The most distinctive residue of this site is a phenylalanine on a target helix, a broad aromatic ring among mostly aliphatic neighbors. The target was a conserved domain protein from Anaerococcus, and the binder was a nanobody. Everything below, structures and outcomes alike, was computed; nothing was measured in a laboratory.

Target sequence: MKAKLISNDPSLNLMFRLGAIETEQVEDLNYSLEIFDKSVEDNELAVLILSKQVYNSISTRVENYRENESKPLIVVIDG

Starting nanobody sequence: EVQLVESGGGLVQPGGSLRLSCAASGVTSGFLQAGWFRQAPGKGREFVATHFAIAPIRRTNYADSVKGRFTISRDNAGNSVYLQMNSLRAEDTAVYYCLFVGPLVGPDEVRSMYWGQGTQVTVSS

Co-folded model of the target and the binder:
Amino acid sequence: MKAKLISNDPSLNLMFRLGAIETEQVEDLNYSLEIFDKSVEDNELAVLILSKQVYNSISTRVENYRENESKPLIVVIDG
Amino acid sequence: EVQLVESGGGLVQPGGSLRLSCAASGVTSGFLQAGWFRQAPGKGREFVATHFAIAPIRRTNYADSVKGRFTISRDNAGNSVYLQMNSLRAEDTAVYYCLFVGPLVGPDEVRSMYWGQGTQVTVSS
């Protein structure tokens, strides 16, 4: 089982990599939806963590996903 | 308001031990990650240890320079973090900072990271 961070904030990405958590740096928020959709296809992913700006750019999709799927657990970190 | 209280620093002889504590108040949820960094005089801030936990995922990591000597731990609520420092050396002399990383309450003033004010550790014979 694994956890992953999707974030546009380099400091968050660094802190999570220090904790041995896979990170995906988002350089352009317009790619957030594609990255999210690809990530949730991973059956080994138990926890998906989103930076606030990534979440805000795709919040409708994320909330629809939560309503229809139980996995992964999606957590938003403000920052 | 979120406040961090660091304690446990001080002056110790080489080979001695200290236990640092950092407690967060003003929050109702636990943090995903907690950690310790340090800054020696004339140097940049350096990673020491981190503890990540959200069920079922748990991870710890240490800087190579402290592996086997330092141990990070957290309370079950996730709002306190500790650093047990054994076999201390002069090179460990630094200001030690705790760090907590989200999730937190409030969309307008919520921060993803909270740093402590620092506590001095001095290892000197």

Residue numbers count straight along each chain as shown, not by an antibody numbering scheme.

The aromatic residue was the target's Phe16. Beside it on the helix lay Leu12, Met15 and Leu18, and behind it ran strands carrying Val47, Ile49, Val75 and Ile77. In the starting model, the binder's Leu32, Phe52 and Val101 all rested against Phe16. At one edge, the binder's Ser112 hydrogen-bonded with the backbone of the target's Asp78. The site was therefore largely greasy, with polar backbone groups and a few charges around it.

Each trial mutated the best design so far, called the parent. Before reading each outcome, try to guess it from the chemistry.

## Trial 1: glutamine 33 to valine

Gln33 sat in the binder's first loop, CDR1, where its side chain hydrogen-bonded to the backbone of the target's Met15. The mutation put a shorter, purely nonpolar side chain there.

The variant came out far behind the parent in the prediction, and the parent stayed. The model gave no trustworthy placement for Val33, so its new contacts are unknown. Valine cannot form the side-chain hydrogen bond, and it was probably too short to make up for the loss.

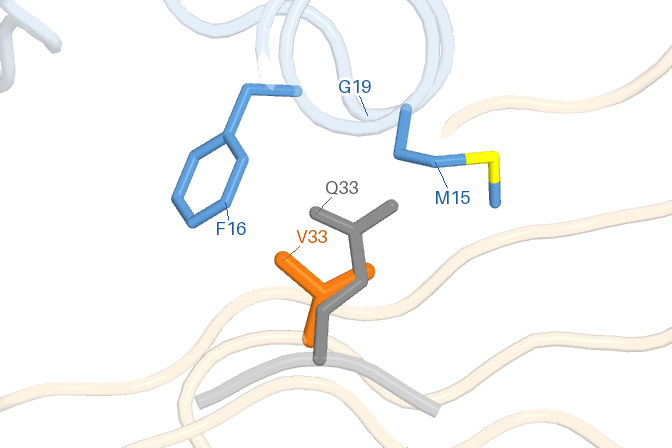
Close-up of glutamine 33 to valine, with the old side chain in gray, the new one in orange and the target's Met15, Phe16 and Gly19 in blue. The close-ups each come from a single predicted structure, whose polar contacts are dashed; the description keeps to bonds found in a majority of the models.

## Trial 2: isoleucine 54 to aspartate, alanine 55 to glycine

Both residues belonged to CDR2. Ile54 packed against the target's Val47 and Leu73, while Ala55 only grazed Val47.

In the prediction this pair came out far behind, so neither mutation was kept. The variant's contacts could not be modelled reliably. A charged aspartate facing two nonpolar residues was a likely problem, though the trial did not separate it from the glycine.

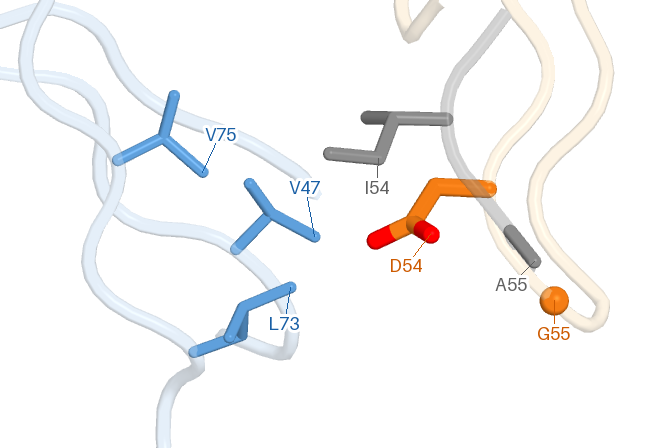
Close-up of isoleucine 54 to aspartate and alanine 55 to glycine, near the target's Val47, Leu73 and Val75.

## Trial 3: leucine 32 to arginine, phenylalanine 52 to asparagine

Leu32 in CDR1 touched the target's Phe16, Ile49, Val75 and Ile77. Phe52 in CDR2 covered Phe16, Ile21 and Ile49. The mutations replaced two nonpolar side chains with a charged one and a polar one.

Far behind the parent: that was where the prediction placed the double mutant. No dependable pose emerged to show what the new residues touched. Polar groups probably paid a price for being set against so greasy a surface, but the two effects could not be told apart.

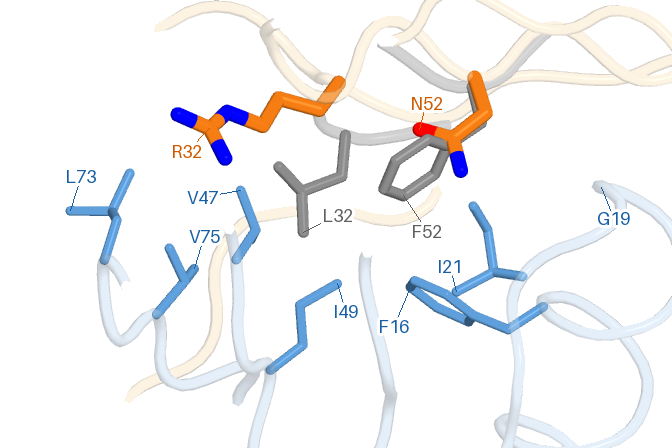
Close-up of leucine 32 to arginine and phenylalanine 52 to asparagine, laid onto the earlier design's pose, with target residues including Phe16, Ile49 and Val75.

## Trial 4: phenylalanine 52 to tryptophan, serine 112 to glutamine

Phe52 was again the residue against Phe16, Ile21 and Ile49. Ser112, in CDR3, packed on the target's Leu12 and hydrogen-bonded with the backbone of Asp78 through both its own backbone and its side chain.

The prediction had this variant far behind, and the parent was retained. With the modelled pose uncertain, the new contacts cannot be described. Both replacements were bulkier than the originals, so crowding is a reasonable guess, but it cannot be assigned to either one.

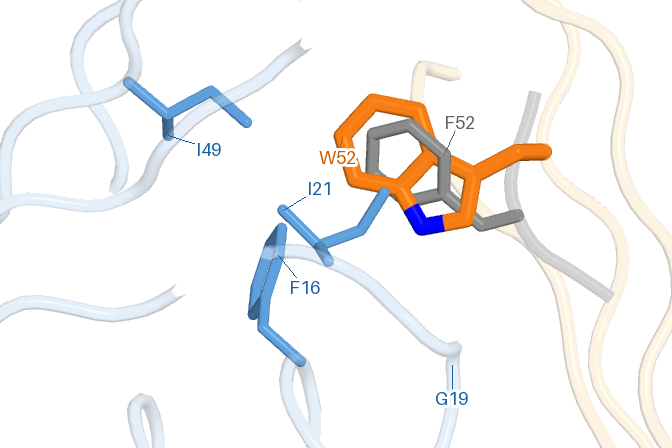
Close-up of phenylalanine 52 to tryptophan, with the target's Phe16, Gly19, Ile21 and Ile49.

## Trial 5: phenylalanine 52 to leucine

This trial tested position 52 alone. The mutation kept the side chain nonpolar but removed the aromatic ring that had covered Phe16, Ile21 and Ile49.

It came out behind in the prediction, though not far behind, and Phe52 stayed. The placement of Leu52 was too uncertain to read. Leucine is smaller and has no ring, so it probably covered this patch less well.

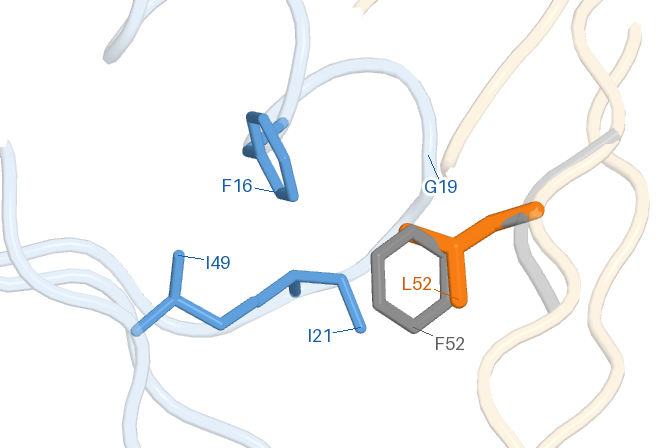
Close-up of phenylalanine 52 to leucine, with the target's Phe16, Gly19, Ile21 and Ile49.

## Trial 6: glutamine 33 to alanine, arginine 111 to glutamate

Gln33 still supplied its side-chain hydrogen bond to the backbone of Met15. Arg111, in CDR3, made only a glancing contact with the target's Asp78.

Together the mutations came out far behind in the prediction, and both were dropped. The model did not settle on a usable interface. Alanine could not replace the hydrogen bond, and glutamate put a negative charge near a negative aspartate; either or both may have mattered.

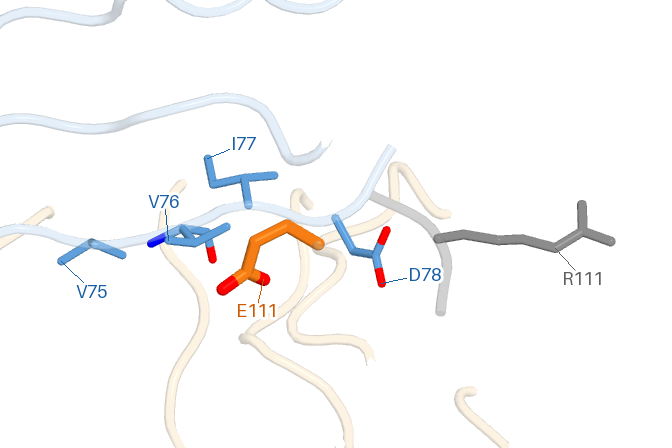
Close-up of arginine 111 to glutamate, laid onto the earlier design's pose, with the target's Val75, Val76, Ile77 and Asp78.

## Trial 7: threonine 50 to tyrosine, serine 112 to histidine

Thr50 in CDR2 lightly touched the target's Leu18 and Gly19. Ser112 kept its packing on Leu12 and its hydrogen bonds with the backbone of Asp78.

The pair came out behind the parent in the prediction, so the parent was unchanged. Its new contacts were not resolved with any confidence. Both new side chains were much larger than the old ones, and the space may not have suited them, but the trial does not say which did the harm.

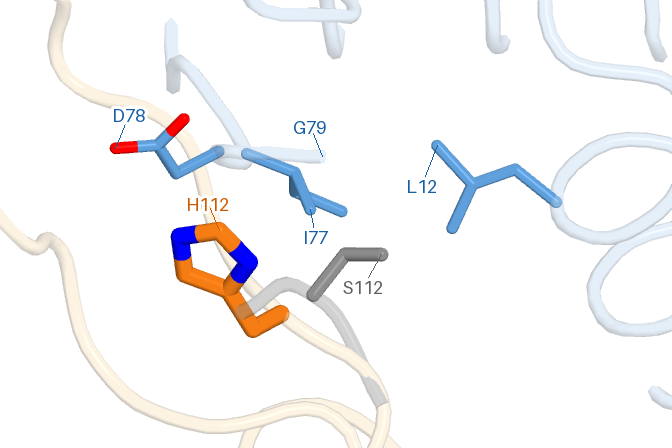
Close-up of serine 112 to histidine, laid onto the earlier design's pose, with the target's Leu12, Ile77, Asp78 and Gly79.

## Trial 8: glycine 102 to arginine

Gly102 lay in CDR3 and came only marginally close to the target's Ile77. The mutation replaced the smallest residue with a long, positively charged one.

This variant came out ahead in the prediction and became the new parent. Yet Arg102 itself still only brushed Ile77. The visible gains were at the binder's Leu104, which now packed on the target's Lys52 and Val76 and formed backbone hydrogen bonding with Val76. Met113 lost its contact with Ser11. Arginine's own contacts do not explain the gain; an indirect effect on the loop is possible.

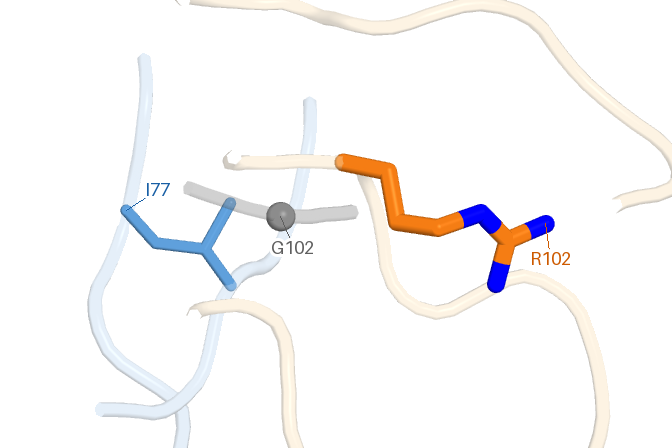
Close-up of glycine 102 to arginine, with the target's Ile77.

## Trial 9: methionine 113 to isoleucine

In the new parent, Met113 of CDR3 packed on the target's Leu12, Met15 and Gly79. The mutation exchanged one nonpolar side chain for another.

Parent and variant came out level in the prediction, and Met113 remained. Ile113 touched the same three residues. Elsewhere, Ile57 gained Ala46, while Phe37 lost Met15 and Leu104 lost Asp78. The similar character of the two side chains probably accounts for the small effect.

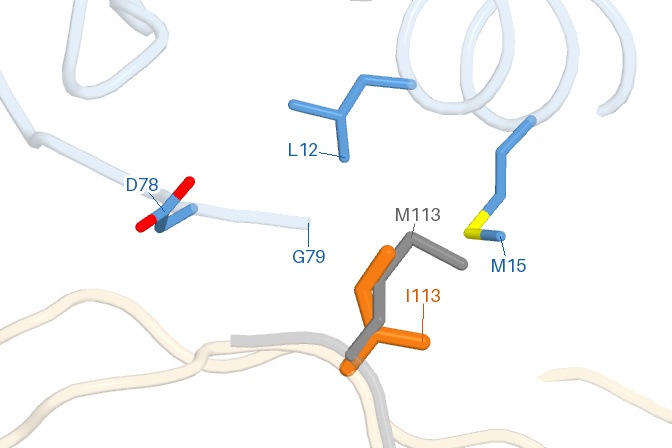
Close-up of methionine 113 to isoleucine, with the target's Leu12, Met15, Asp78 and Gly79.

## Trial 10: isoleucine 57 to valine, methionine 113 to arginine

Ile57 in CDR2 packed on the target's Met1, Lys2 and Ala3. Met113 still lay against Leu12, Met15 and Gly79, close to the acidic residues Asp9 and Asp78.

The double mutant came out ahead in the prediction, and both mutations were carried forward. Val57 kept Lys2 and Ala3 but lost Met1. Arg113 kept all of methionine's contacts and added a salt bridge with Asp9 and hydrogen bonds to Ser11 and the backbone of Gly79. The binder's Arg59 also gained a hydrogen bond to the backbone of Met1. Opposite charges at position 113 probably helped, although valine 57 was never tested alone.

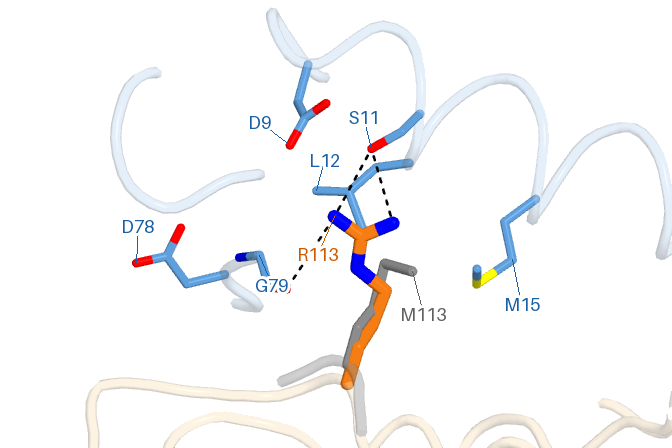
Close-up of methionine 113 to arginine, with target residues including Asp9, Ser11, Leu12 and Met15.

## Trial 11: glutamine 33 to leucine

Position 33 returned, now in a changed parent where Gln33 was modelled packing on Phe16. The mutation gave up a polar group for a nonpolar side chain longer than valine or alanine.

Leucine came out ahead in the prediction, and Leu33 joined the parent. It touched both Met15 and Phe16. Thr50 gained a hydrogen bond to the backbone of Leu18, Ser112 gained one from its own backbone to Asp78, and Arg113 formed a salt bridge with Asp78 while losing its bond to Gly79. Leucine was probably both nonpolar enough and long enough for this patch.

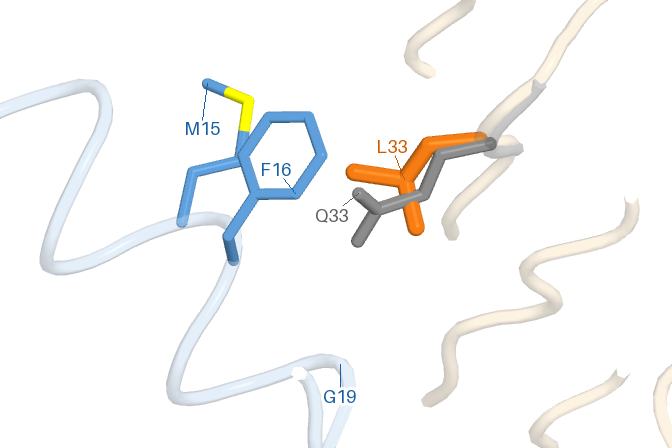
Close-up of glutamine 33 to leucine, with the target's Met15, Phe16 and Gly19.

## Trial 12: valine 110 to threonine

Val110, in CDR3, sat at the margin of the interface and only skimmed the target's Asp78.

The prediction separated the two designs by nothing of note: they came out level, and Val110 stayed. Thr110 made the same slight contact. A residue so peripheral probably had little influence either way.

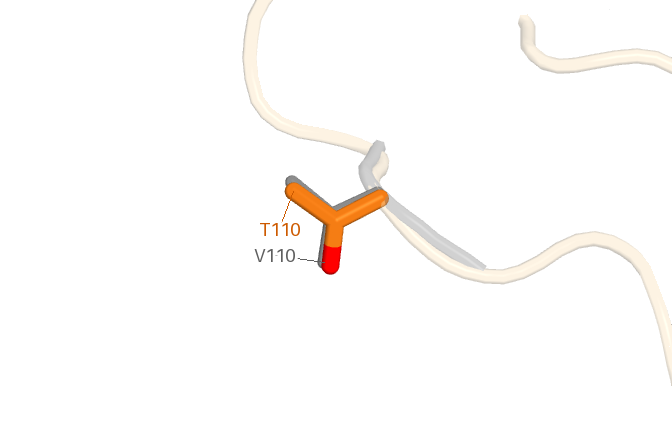
Close-up of valine 110 to threonine, with no target residue close enough to be drawn.

## Trial 13: valine 101 to isoleucine

Val101 of CDR3 packed on the target's Ile77. Isoleucine offered a slightly larger side chain of the same nonpolar kind.

The variant came out level with its parent in the prediction, so the mutation was not adopted. Ile101 kept Ile77 and added Phe16, and the binder's Phe37 regained Met15. The extra contacts were probably too modest to shift the outcome.

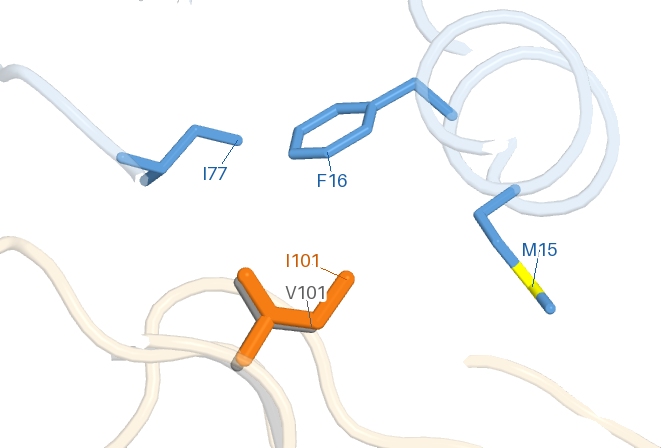
Close-up of valine 101 to isoleucine, with the target's Met15, Phe16 and Ile77.

## Trial 14: valine 101 to isoleucine, valine 110 to threonine

This trial combined the two preceding mutations. Val101 packed on Ile77, and Val110 lay just within reach of Asp78.

Combined, they again came out level in the prediction, and the parent stayed. Ile101 touched Phe16 and Ile77, Thr110 still only skirted Asp78, and Thr50 gained Leu18. Both mutations were conservative, which fits the flat result.

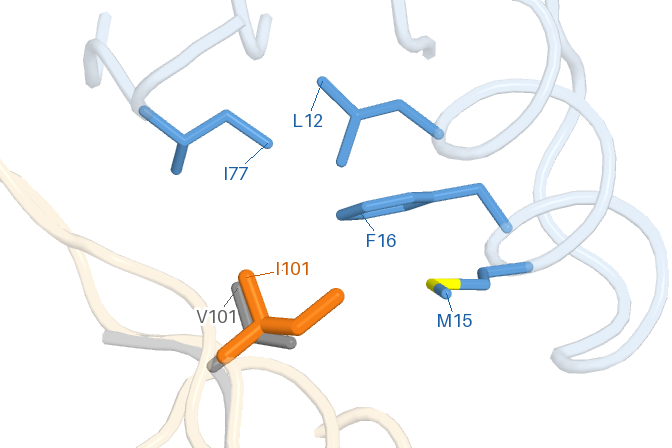
Close-up of valine 101 to isoleucine, with the target's Leu12, Met15, Phe16 and Ile77.

## Trial 15: serine 112 to alanine

Ser112 packed on the target's Ile77 and Asp78. It also hydrogen-bonded to Asp78 through its backbone and, through its side chain, to Asp78's backbone. Alanine removed only the hydroxyl group.

The prediction placed the variant behind, and Ser112 was kept. Ala112 still packed on both residues, but the hydrogen bonds were gone. New contacts from Val101 to Phe16 and from Glu109's backbone to Lys52 did not compensate. Losing the hydroxyl is the likely reason.

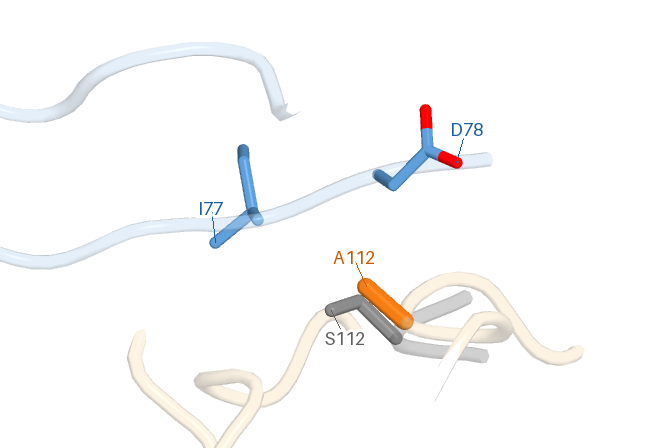
Close-up of serine 112 to alanine, with the target's Ile77 and Asp78.

## Trial 16: threonine 50 to leucine, isoleucine 54 to alanine, valine 101 to isoleucine, valine 110 to threonine

Thr50 hydrogen-bonded to the backbone of Leu18 and packed on Gly19. Ile54 packed on Val47 and Leu73. Val101 lay on Ile77, and Val110 scarcely met Asp78.

This set came out ahead in the prediction, and all four mutations entered the parent. Leu50 packed on Leu18 and Gly19, Ala54 kept only Val47, Ile101 touched Phe16 and Ile77, and Thr110 stayed marginal. Elsewhere, Leu32 exchanged Phe16 for Val75, Phe37 gained Met15, and Glu109's backbone bonded to Lys52. Leu99 lost Met15, and Ser112 lost a backbone hydrogen bond to Asp78. Leucine's nonpolar match to Leu18 may have helped, but the gain belongs to the set.

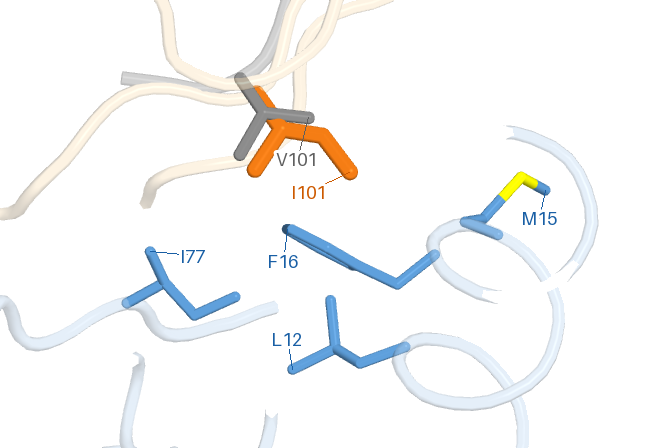
Close-up of valine 101 to isoleucine, with the target's Leu12, Met15, Phe16 and Ile77.

## Trial 17: leucine 50 to threonine, isoleucine 101 to valine, leucine 104 to glycine, arginine 113 to leucine

Leu50 covered Leu18 and Gly19, and Ile101 covered Phe16 and Ile77. Leu104 packed on Lys52, Val76 and Ile77 and shared backbone hydrogen bonding with Val76. Arg113 hydrogen-bonded to Ser11.

The four together came out far behind in the prediction, and none was kept. Thr50 recovered its bond to Leu18's backbone, and Val101 kept only Phe16. Gly104 retained the backbone bonding but no packing, and Leu113 merely grazed Leu12 and Met15. Asn61 gained Ala20, and Leu32 lost Val75. The missing side chain at 104 was a probable contributor, not a proven one.

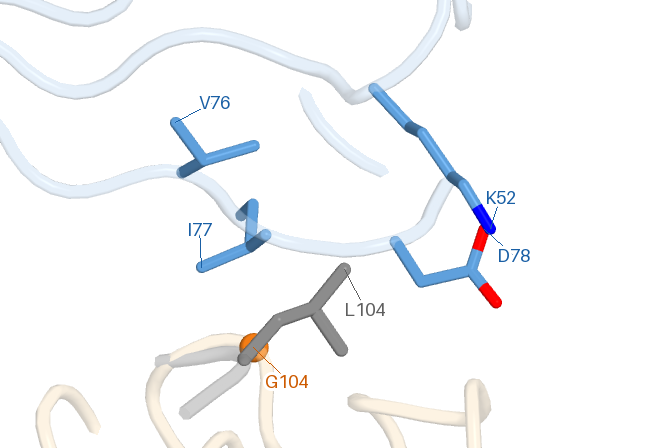
Close-up of leucine 104 to glycine, with the target's Lys52, Val76, Ile77 and Asp78.

## Trial 18: leucine 32 to phenylalanine, leucine 33 to valine

These CDR1 neighbors faced different parts of the site: Leu32 packed on Ile49 and Val75, and Leu33 on Met15 and Phe16.

Far behind once more in the prediction, the pair was discarded. Phe32 held no steady contact with the target, and Val33 kept Phe16 but lost Met15. Leu50 moved from Leu18 to Met15, Ile101 lost Phe16, and Trp115 lost Met15; new contacts from Asn61 to Gly19 and Leu99 to Met15 did not compensate. A bulkier ring at 32 and a shorter chain at 33 probably both fitted poorly, but their shares are unknown.

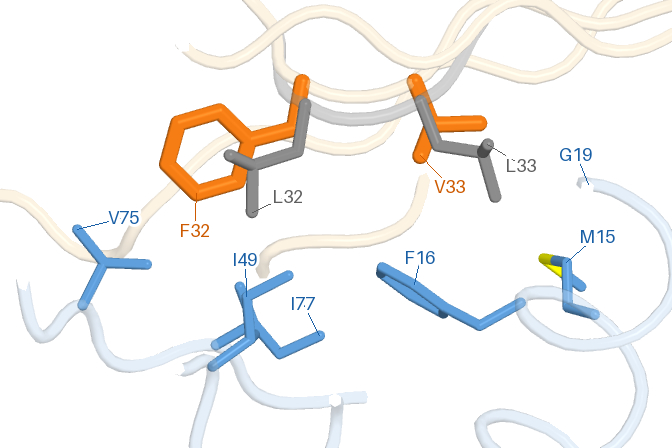
Close-up of leucine 32 to phenylalanine and leucine 33 to valine, with target residues including Met15, Phe16, Ile49 and Val75.

## Trial 19: leucine 50 to phenylalanine, phenylalanine 52 to tryptophan, proline 103 to lysine, leucine 104 to aspartate

Leu50 packed on Leu18 and Gly19, and Phe52 on Ala3, Phe16, Ile21 and Ile49. Pro103 only grazed Val75, Val76 and Ile77, whereas Leu104 packed on Lys52, Val76 and Ile77.

The combination came out far behind in the prediction, leaving the parent in place. No reliable interface was modelled for it. Aspartate at 104 put a charge where a nonpolar side chain had packed, a plausible cost among four inseparable changes.

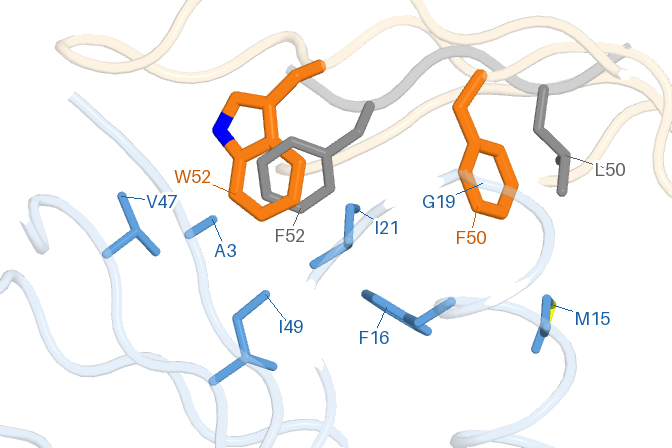
Close-up of leucine 50 to phenylalanine and phenylalanine 52 to tryptophan, with target residues including Phe16, Gly19, Ile21 and Ile49.

## The final design

The best design overall was the one formed in trial 16. It came out far ahead of the starting nanobody in the prediction, with a confidently modelled interface.

Final nanobody sequence: EVQLVESGGGLVQPGGSLRLSCAASGVTSGFLLAGWFRQAPGKGREFVALHFAAAPVRRTNYADSVKGRFTISRDNAGNSVYLQMNSLRAEDTAVYYCLFIRPLVGPDETRSRYWGQGTQVTVSS

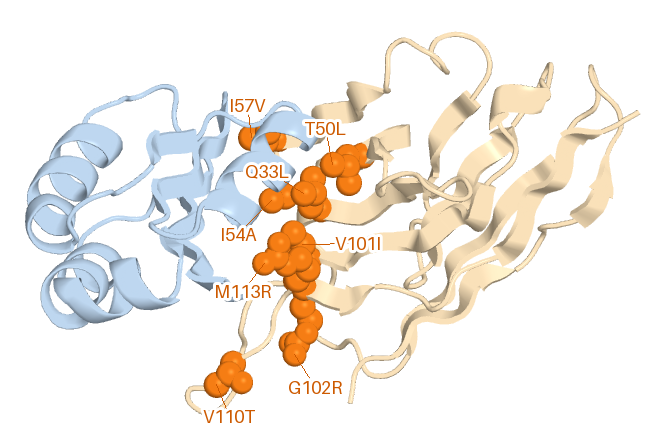
The whole final complex, with the target in pale blue, the binder in pale orange and the side chains that differ from the start as orange spheres.

## What this target wants from a binder

The predictions favored a nonpolar center with selected polar contacts at its edge. At position 33, leucine suited Met15 and Phe16; valine fell behind alone and in a pair, and alanine fell behind in a pair. At position 52, phenylalanine was preferred. Leucine alone was worse, while asparagine and tryptophan failed only in combinations. Leu32 and Leu104 also looked worth keeping, though their replacements were never tested alone.

Ser112 was favored for its small side chain and its hydrogen bonding with Asp78. Alanine alone fell behind, as did combinations containing glutamine or histidine. At position 113, methionine and isoleucine were equivalent, and arginine, which can pair with nearby acids, arrived in a winning pair. Arg102 helped on its own, for reasons its contacts did not show.

Leucine at 50 and alanine at 54 came in with a successful group, so their separate value remains open. Positions 101 and 110 tolerated conservative changes. The predictions advised against charge in the nonpolar center, shortened side chains at 33, and bulk at 112; acidic residues near Asp78 also looked unwise, though that was tested only in a pair.